The target is a class I SAM-dependent methyltransferase from Arthrobacter, possibly a single domain of it.

Target sequence: MTTIRYQEFEQLSARLVGTLHGRVLEIGAGTGANFDSLAADVDWIGLEPDEASRAELDARAEARGYRTPALSSFAEAIPLGSASVDAVLGTAVLCSVRDPAAVLAEVRRILRPGGRAVFAEHVAAPPGTLKRALQSAVSPLAARLDRGCRWNRDTAALLEAANLRGDLQRMEISQGMLPSVPAILFSGTVSG

Starting binder: MSFFLSYLAQALIFSLLEDDSDEEAFEERKEQFEEFLEKVDNDPSISEEDKRMARALYDARYGQ

In silico complex, binder last:
């Protein structure tokens, strides 16, 4: 298990996001945290069901010259045609969706052949660990604190089962004396 | 909630697994959590609800 500092994870994530080109759908875009990492010429489409977050997202996207308004649907049913985007980006979103298998099926559907999916996610700690037990014990409360995020969701297994070709990097994010927290960085493609 | 806030919240919960009898390590960890919470409080992109939740979690861990 690779342990990295929070800044190093951020840099890896930003670098990967910066490689995305063309039409990029960001699911769970929040308030636009990835805007500084995206290449200047991407055709960005945001998807954010939370109205308050979407209002701030739209203001920031407009200032950047990005497409507005962002889509308000849930990612389980994305209002875009099949093979209509070059990339899908998600940061800390798969842990909070109601049906992650349905979301990943939609991701595969809307991606053009050779299109890319990038996810930076918190994940369940390994089975049988005290961290995993604690994630499971607090999961209902954590969902309330973390906008529906299920800390005990095995998002790595969900991505592997989704048949997206790619690399999944498992890491522990640690900073100083703070306990480490498991995370993944995923980059995959849809076979043409 | 931002990826950083989720990281911080989980780190606070995982700190329950640390040995509090090492007083120097306990106080250093507490100080580092406080530093990150100040960054949260000063970040205008974070909602007031999320700021209150982050502080409440810290107080539950380290408060009396």

All structures and binding outcomes here are computational predictions, and none has been measured.

Q: Binder Q32, in helix 2, lies against target M177 and hydrogen-bonds to its backbone. What does Q32→D do?

A: The model finds the design about as likely to bind, so Q32 stays. Aspartate loses the packing but keeps the hydrogen bond, which may be enough.

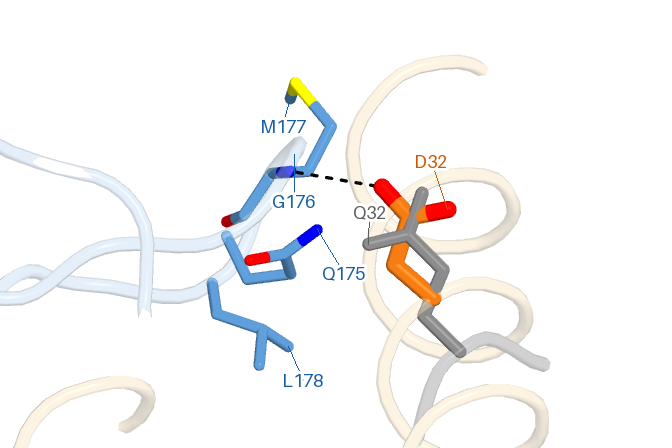
Q32→D near target M177 and L178, with the old side chain gray, the new one orange and target residues blue. The close-ups each come from a single predicted structure, whose polar contacts are dashed; the text counts only contacts that most of the models share.

Q: In binder helix 1, F3 nestles among target Y6, F9, T91, A92, A120, E121, H122 and I173, while L17 touches target L130, K131 and L134. What about F3→Y with L17→F?

A: Predicted binding becomes less likely. Tyrosine hydrogen-bonds to the target's A120 backbone but loses T91, E121 and I173, and the new phenylalanine loses target K131. Either larger side chain may fit poorly.

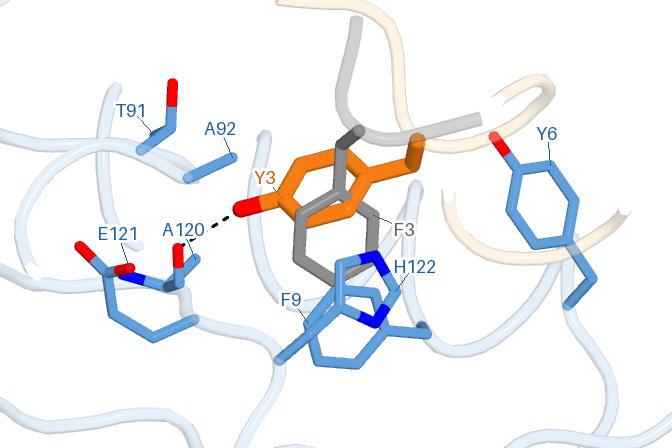
F3→Y among target Y6, F9, A120 and H122.

Q: Binder F14, in helix 1, spans target K131, L134, Q135, P179, V181 and P182. Binder E28, in helix 2, meets target M177. How do F14→Y and E28→F fare?

A: This design is less likely to bind, by the model. F28 still meets M177, while Y14 hydrogen-bonds to Q135 but loses L134 and P182. Binder Q10 also loses its bond to Q135, so the hydroxyl may merely displace an existing partner.

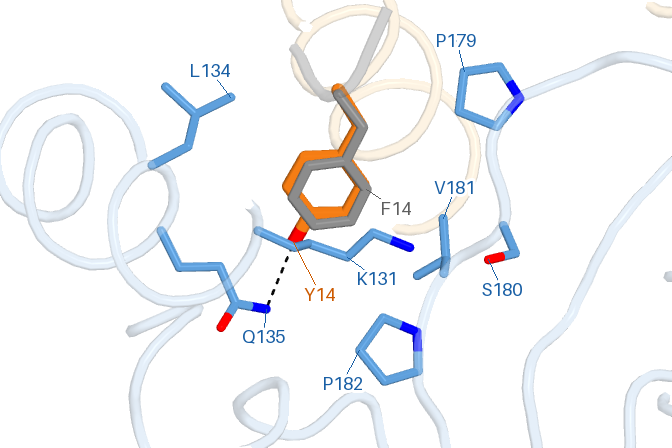
F14→Y beside target L134, Q135 and P182.

Q: Binder S6, in helix 1, touches target H122 and hydrogen-bonds to target D146. What follows from S6→Q?

A: The model rates binding more likely, making this the best design so far. Glutamine keeps H122 and gives up the D146 bond. Binder Y7 now reaches target S174 and the Q175 backbone, and binder E49 pairs with target R147, so the benefit may come from how the binder settles.

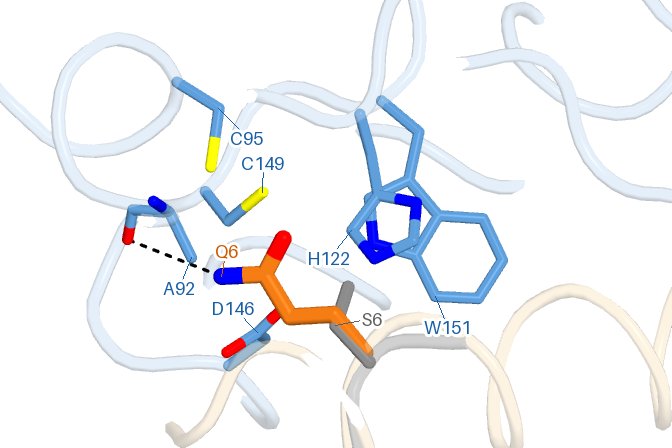
S6→Q near target H122 and D146.

Q: Next to the enclosed F3, binder F4 touches target Y6. Binder Q10 bonds to target Q135 and rests on W151 and V181. What happens with F3→K, F4→M and Q10→R?

A: The design is predicted to be less likely to bind. M4 keeps the old contacts, while K3 and R10 form salt bridges with target E10 and D146, respectively. Lysine abandons most of the pocket, though, and charge pairs probably cannot replace a buried ring.

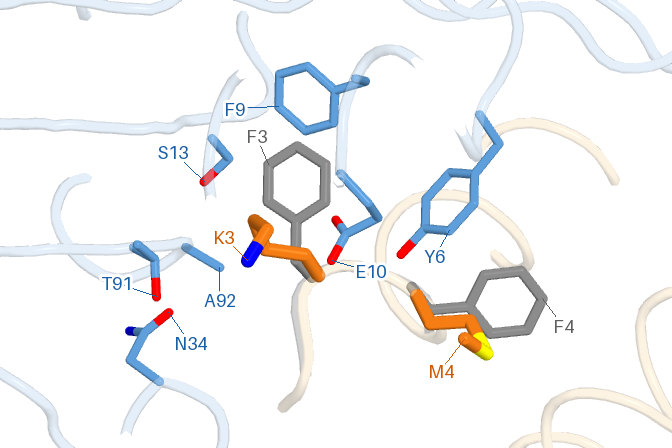
F3→K and F4→M near target Y6, F9 and E10.

Q: Binder L17 sits on target L130, K131 and L134, R29 in helix 2 on target M177, and M53 in helix 3 on target L145. What comes of L17→M, R29→N and M53→W?

A: The modelled chance of binding falls. All three keep their partners, and N29 adds target L178. Binder F3, F4 and Y7 each lose a contact, but no single edit is clearly responsible.

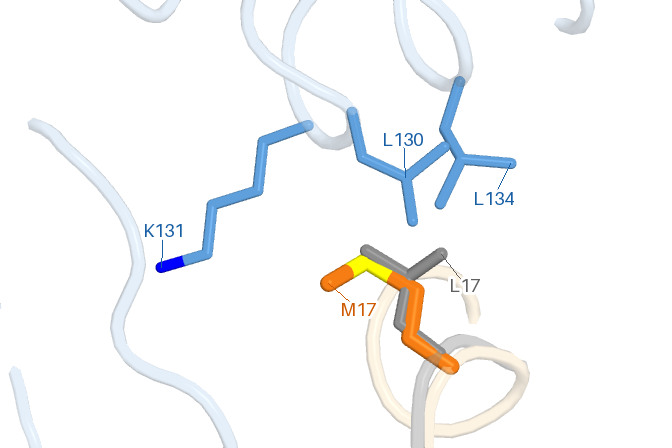
L17→M against target L130, K131 and L134.

Q: Binder I13, in helix 1, touches target L134, V138 and W151. Binder F33, in helix 2, covers target L178 and P179. How does the model judge I13→V with F33→Y?

A: It finds them less likely to bind. Valine keeps all three partners, whereas tyrosine loses P179. A hydroxyl may be unwelcome on this nonpolar stretch, though the edits are not separated.

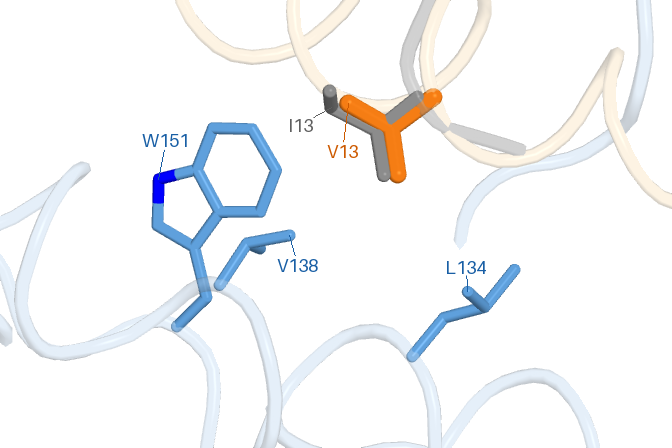
I13→V beside target L134, V138 and W151.

Q: Binder F3 occupies the pocket by target H122, F14 bridges target L134 and V181, and S15 touches target P179. What about F3→N, F14→M and S15→H?

A: Binding becomes far less likely by the model, which cannot place the binder with confidence. There are no reliable contacts to read, but removing two well-packed rings at once is a plausible cause.

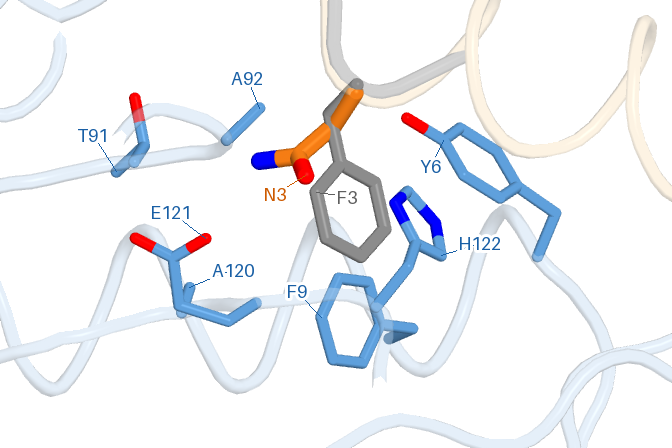
F3→N with the target pocket around Y6, F9 and H122.

Q: M1, in the binder's opening loop, touches target D146. Does M1→Q matter?

A: The predicted likelihood of binding hardly moves, and M1 stays. Glutamine hydrogen-bonds to D146 and touches target R147, but contacts from a presumably mobile chain end may count for little.

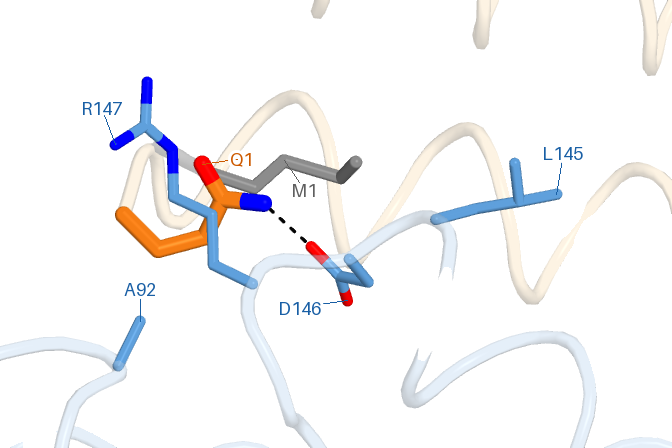
M1→Q near target D146 and R147.

Q: Binder A9, in helix 1, touches target W151, as does I13, which also meets target L134 and V138. What do A9→M and I13→V do together?

A: They make binding more likely, by the model, and give the best design so far. Both still touch W151, valine loses V138, and binder E18 reaches target P179. Methionine may cover the tryptophan more fully than alanine can. Since I13→V also appears in a losing design, its effect apparently depends on, or is outweighed by, its companion edit.

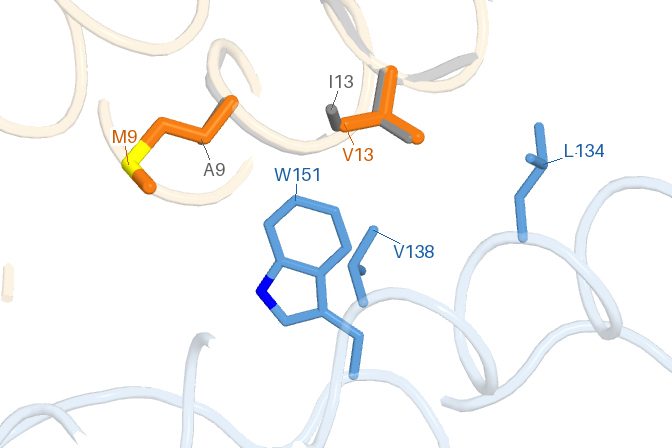
A9→M and I13→V around target L134, V138 and W151.

Q: Binder Q6 touches target H122, Q10 engages target Q135, W151 and V181, and Q32 lies along target G176, M177 and L178. How do Q6→F, Q10→G and Q32→R turn out?

A: The model makes this design far less likely to bind. F6 keeps H122, but G10 loses the Q135 bond and only grazes its other partners, while R32 retains just L178. Glycine probably leaves a gap and loosens the helix, and the lost bond to M177 may add to the cost.

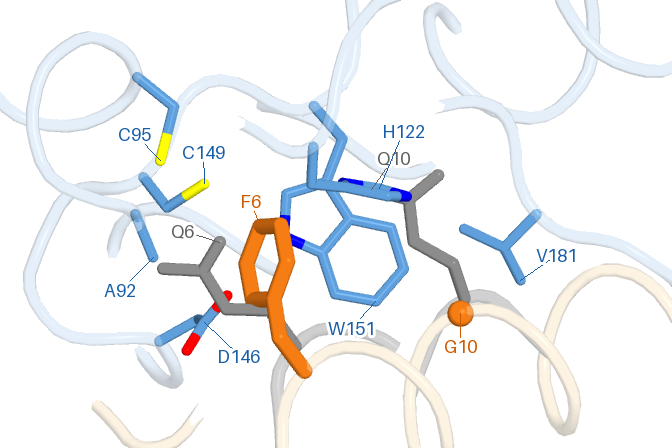
Q6→F and Q10→G near target H122, W151 and V181.

Q: Binder R29 leans on target M177. What does R29→M change?

A: Binding is about equally likely in the prediction, so R29 remains. Methionine keeps M177 and adds target P179, which binder E18 lets go. The positive charge seems dispensable.

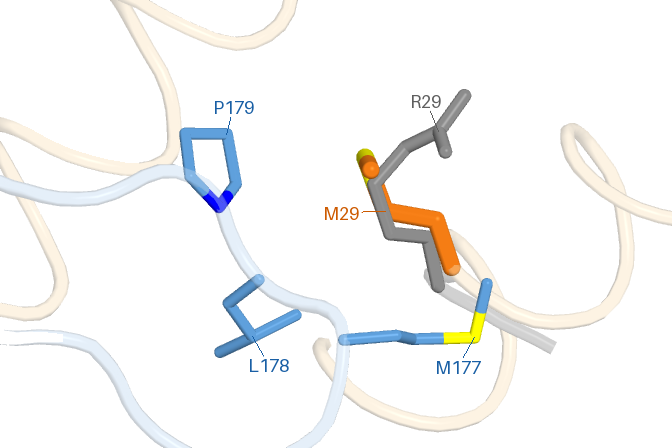
R29→M beside target M177 and P179.

Q: Binder Y7, in helix 1, touches target Y6, S174, Q175, L178 and V181, and hydrogen-bonds to the Q175 and P179 backbones. F3 fills its pocket, and E28 meets target M177. What of F3→Y, Y7→H and E28→N?

A: By the model, the design is less likely to bind. H7 loses those bonds, N28 has no stable contact, and Y3 bonds to target H122 but loses T91 and A120. Both designs with Y3 fall behind, hinting that the pocket prefers a plain ring.

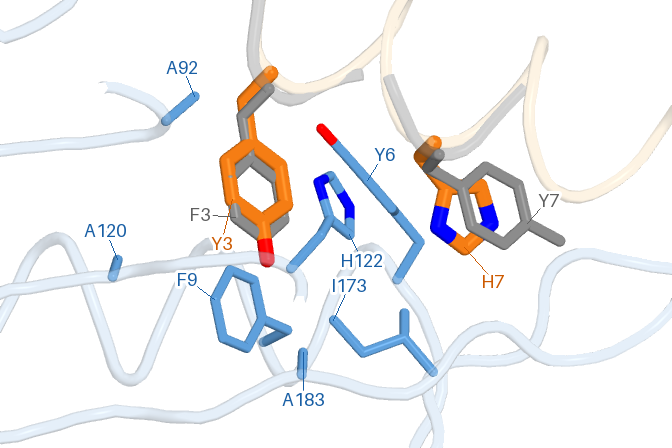
F3→Y and Y7→H near target Y6, F9, H122 and I173.

Q: Binder A11, in helix 1, grazes target P179 and V181. L17 rests on target L130, K131 and L134, and Q32 bonds to the target's M177 backbone. What results from A11→S, L17→Q and Q32→S?

A: The predicted chance of binding drops sharply. S32 keeps its contacts, and S11 bonds to the P179 backbone, a link binder Y7 loses. Q17 loses K131, and its polar amide between two target leucines may be costly.

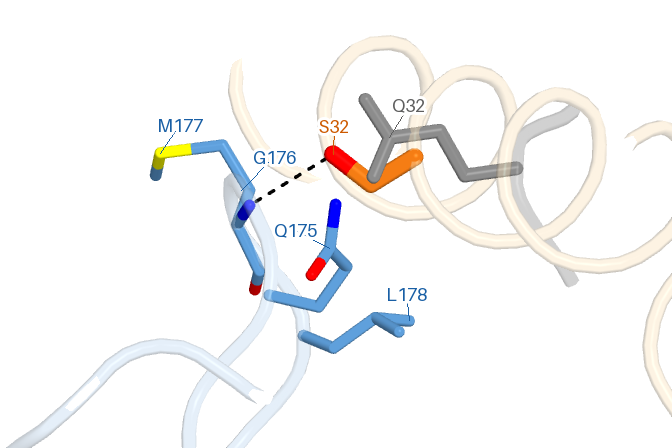
Q32→S along target G176, M177 and L178.

Q: Binder Y7 lies between target Y6 and the loop carrying Q175 and P179, bonding to that loop's backbone. What does Y7→H do alone?

A: The model sees it as about as likely to bind, and Y7 is kept. Histidine loses those bonds but packs against target Y6, H122, I173 and V181, so a ring may suffice. This points to F3→Y or E28→N in the earlier design containing H7.

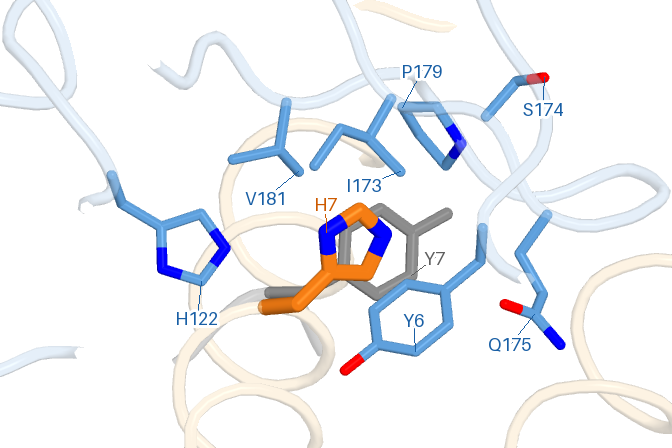
Y7→H among target Y6, H122, I173 and V181.

Q: Binder M9 touches target W151, E28 touches target M177, and E49, in helix 3, brushes target R147. How do M9→L, E28→D and E49→R fare?

A: Together they are less likely to bind, by the model. L9 keeps W151, but the shorter D28 scarcely reaches M177. R49 bonds to the backbones of target R144 and L145, yet sits near the positive R147, where repulsion may offset that gain.

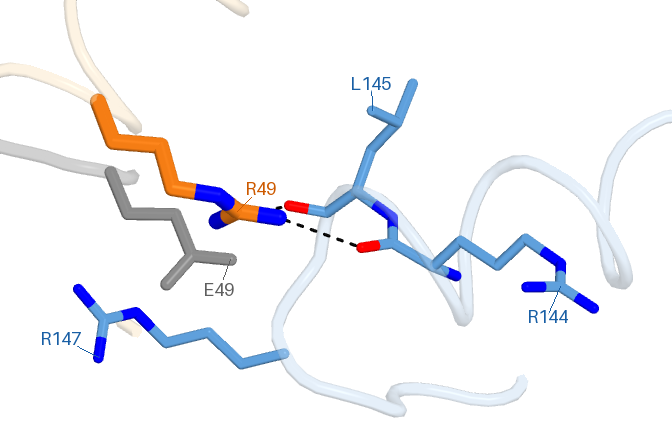
E49→R near target R144, L145 and R147.

Q: Binder M1 now grazes target A92, F36 in helix 2 covers target Q175 and L178, and D50 in helix 3 brushes target R147. What about M1→Q, F36→Q and D50→S?

A: Binding is more likely in the model, and this becomes the best design so far. Q1 has no lasting contact, Q36 keeps only Q175, and S50 grazes target L145. Binder M9 gains target D146 and A11 settles on target P179, but the contacts do not clearly explain the improvement or single out an edit.

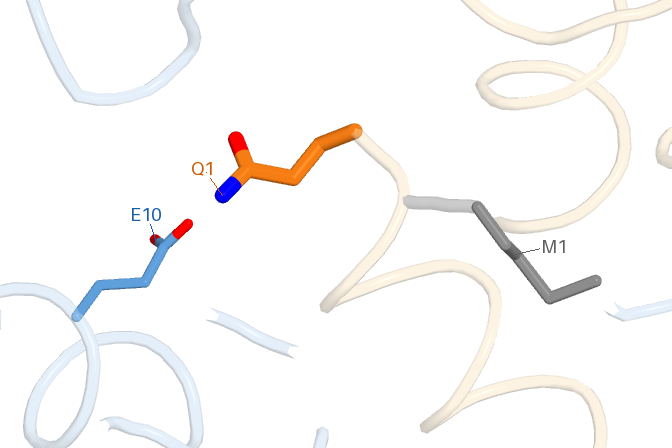
M1→Q near target E10, with the old binder laid onto the new pose.

Q: Binder Y7 hydrogen-bonds to the target's Q175 and P179 backbones, and A11 rests on P179. What happens with Y7→F and A11→S?

A: The modelled likelihood of binding is essentially unchanged, and neither edit is kept. F7 loses both bonds but still packs against target Y6, I173, Q175 and V181. S11 bonds to the P179 backbone, perhaps compensating.

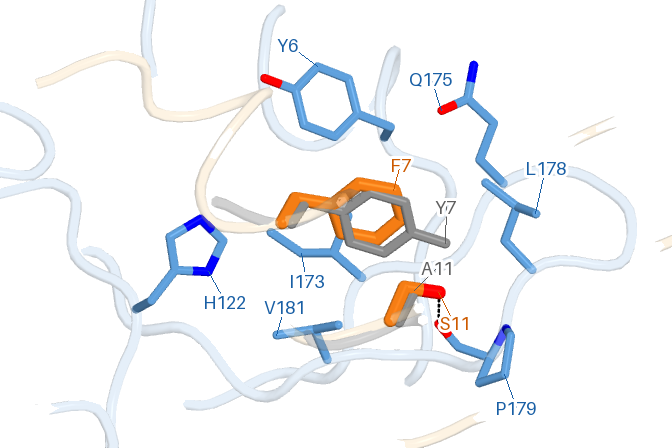
Y7→F and A11→S near target Y6, Q175, P179 and V181.

The best design overall carries M1→Q, S6→Q, A9→M, I13→V, F36→Q and D50→S, and is far more likely to bind than the start, by the model, with a confidently predicted interface.

Final binder: QSFFLQYLMQALVFSLLEDDSDEEAFEERKEQFEEQLEKVDNDPSISEESKRMARALYDARYGQ

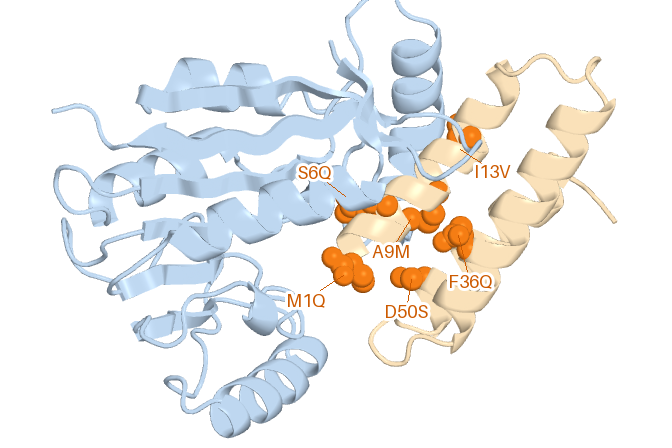
The final complex, with the target pale blue, the binder pale orange and the changed side chains as orange spheres.

The predictions favor an interface carried by binder helix 1, with phenylalanine at 3 in the pocket by target Y6, F9 and H122, phenylalanine at 14 across target L134, V181 and P182, and leucine at 17 by target L130. They favor glutamine at 6, a ring at 7, and M9, Q10 and V13 around target W151. Helix 2 supports this along target M177 to P179, with E28, a hydrogen-bonding side chain at 32 and phenylalanine at 33. Positions 1 and 29 appear more forgiving.

The predictions argue against replacing binder F3, F14 or L17, adding a hydroxyl at 33, shortening E28, putting glycine at 10 or placing a positive charge beside target R147, though all these warnings come from combined edits. New hydrogen bonds and salt bridges seldom appear to repay lost packing.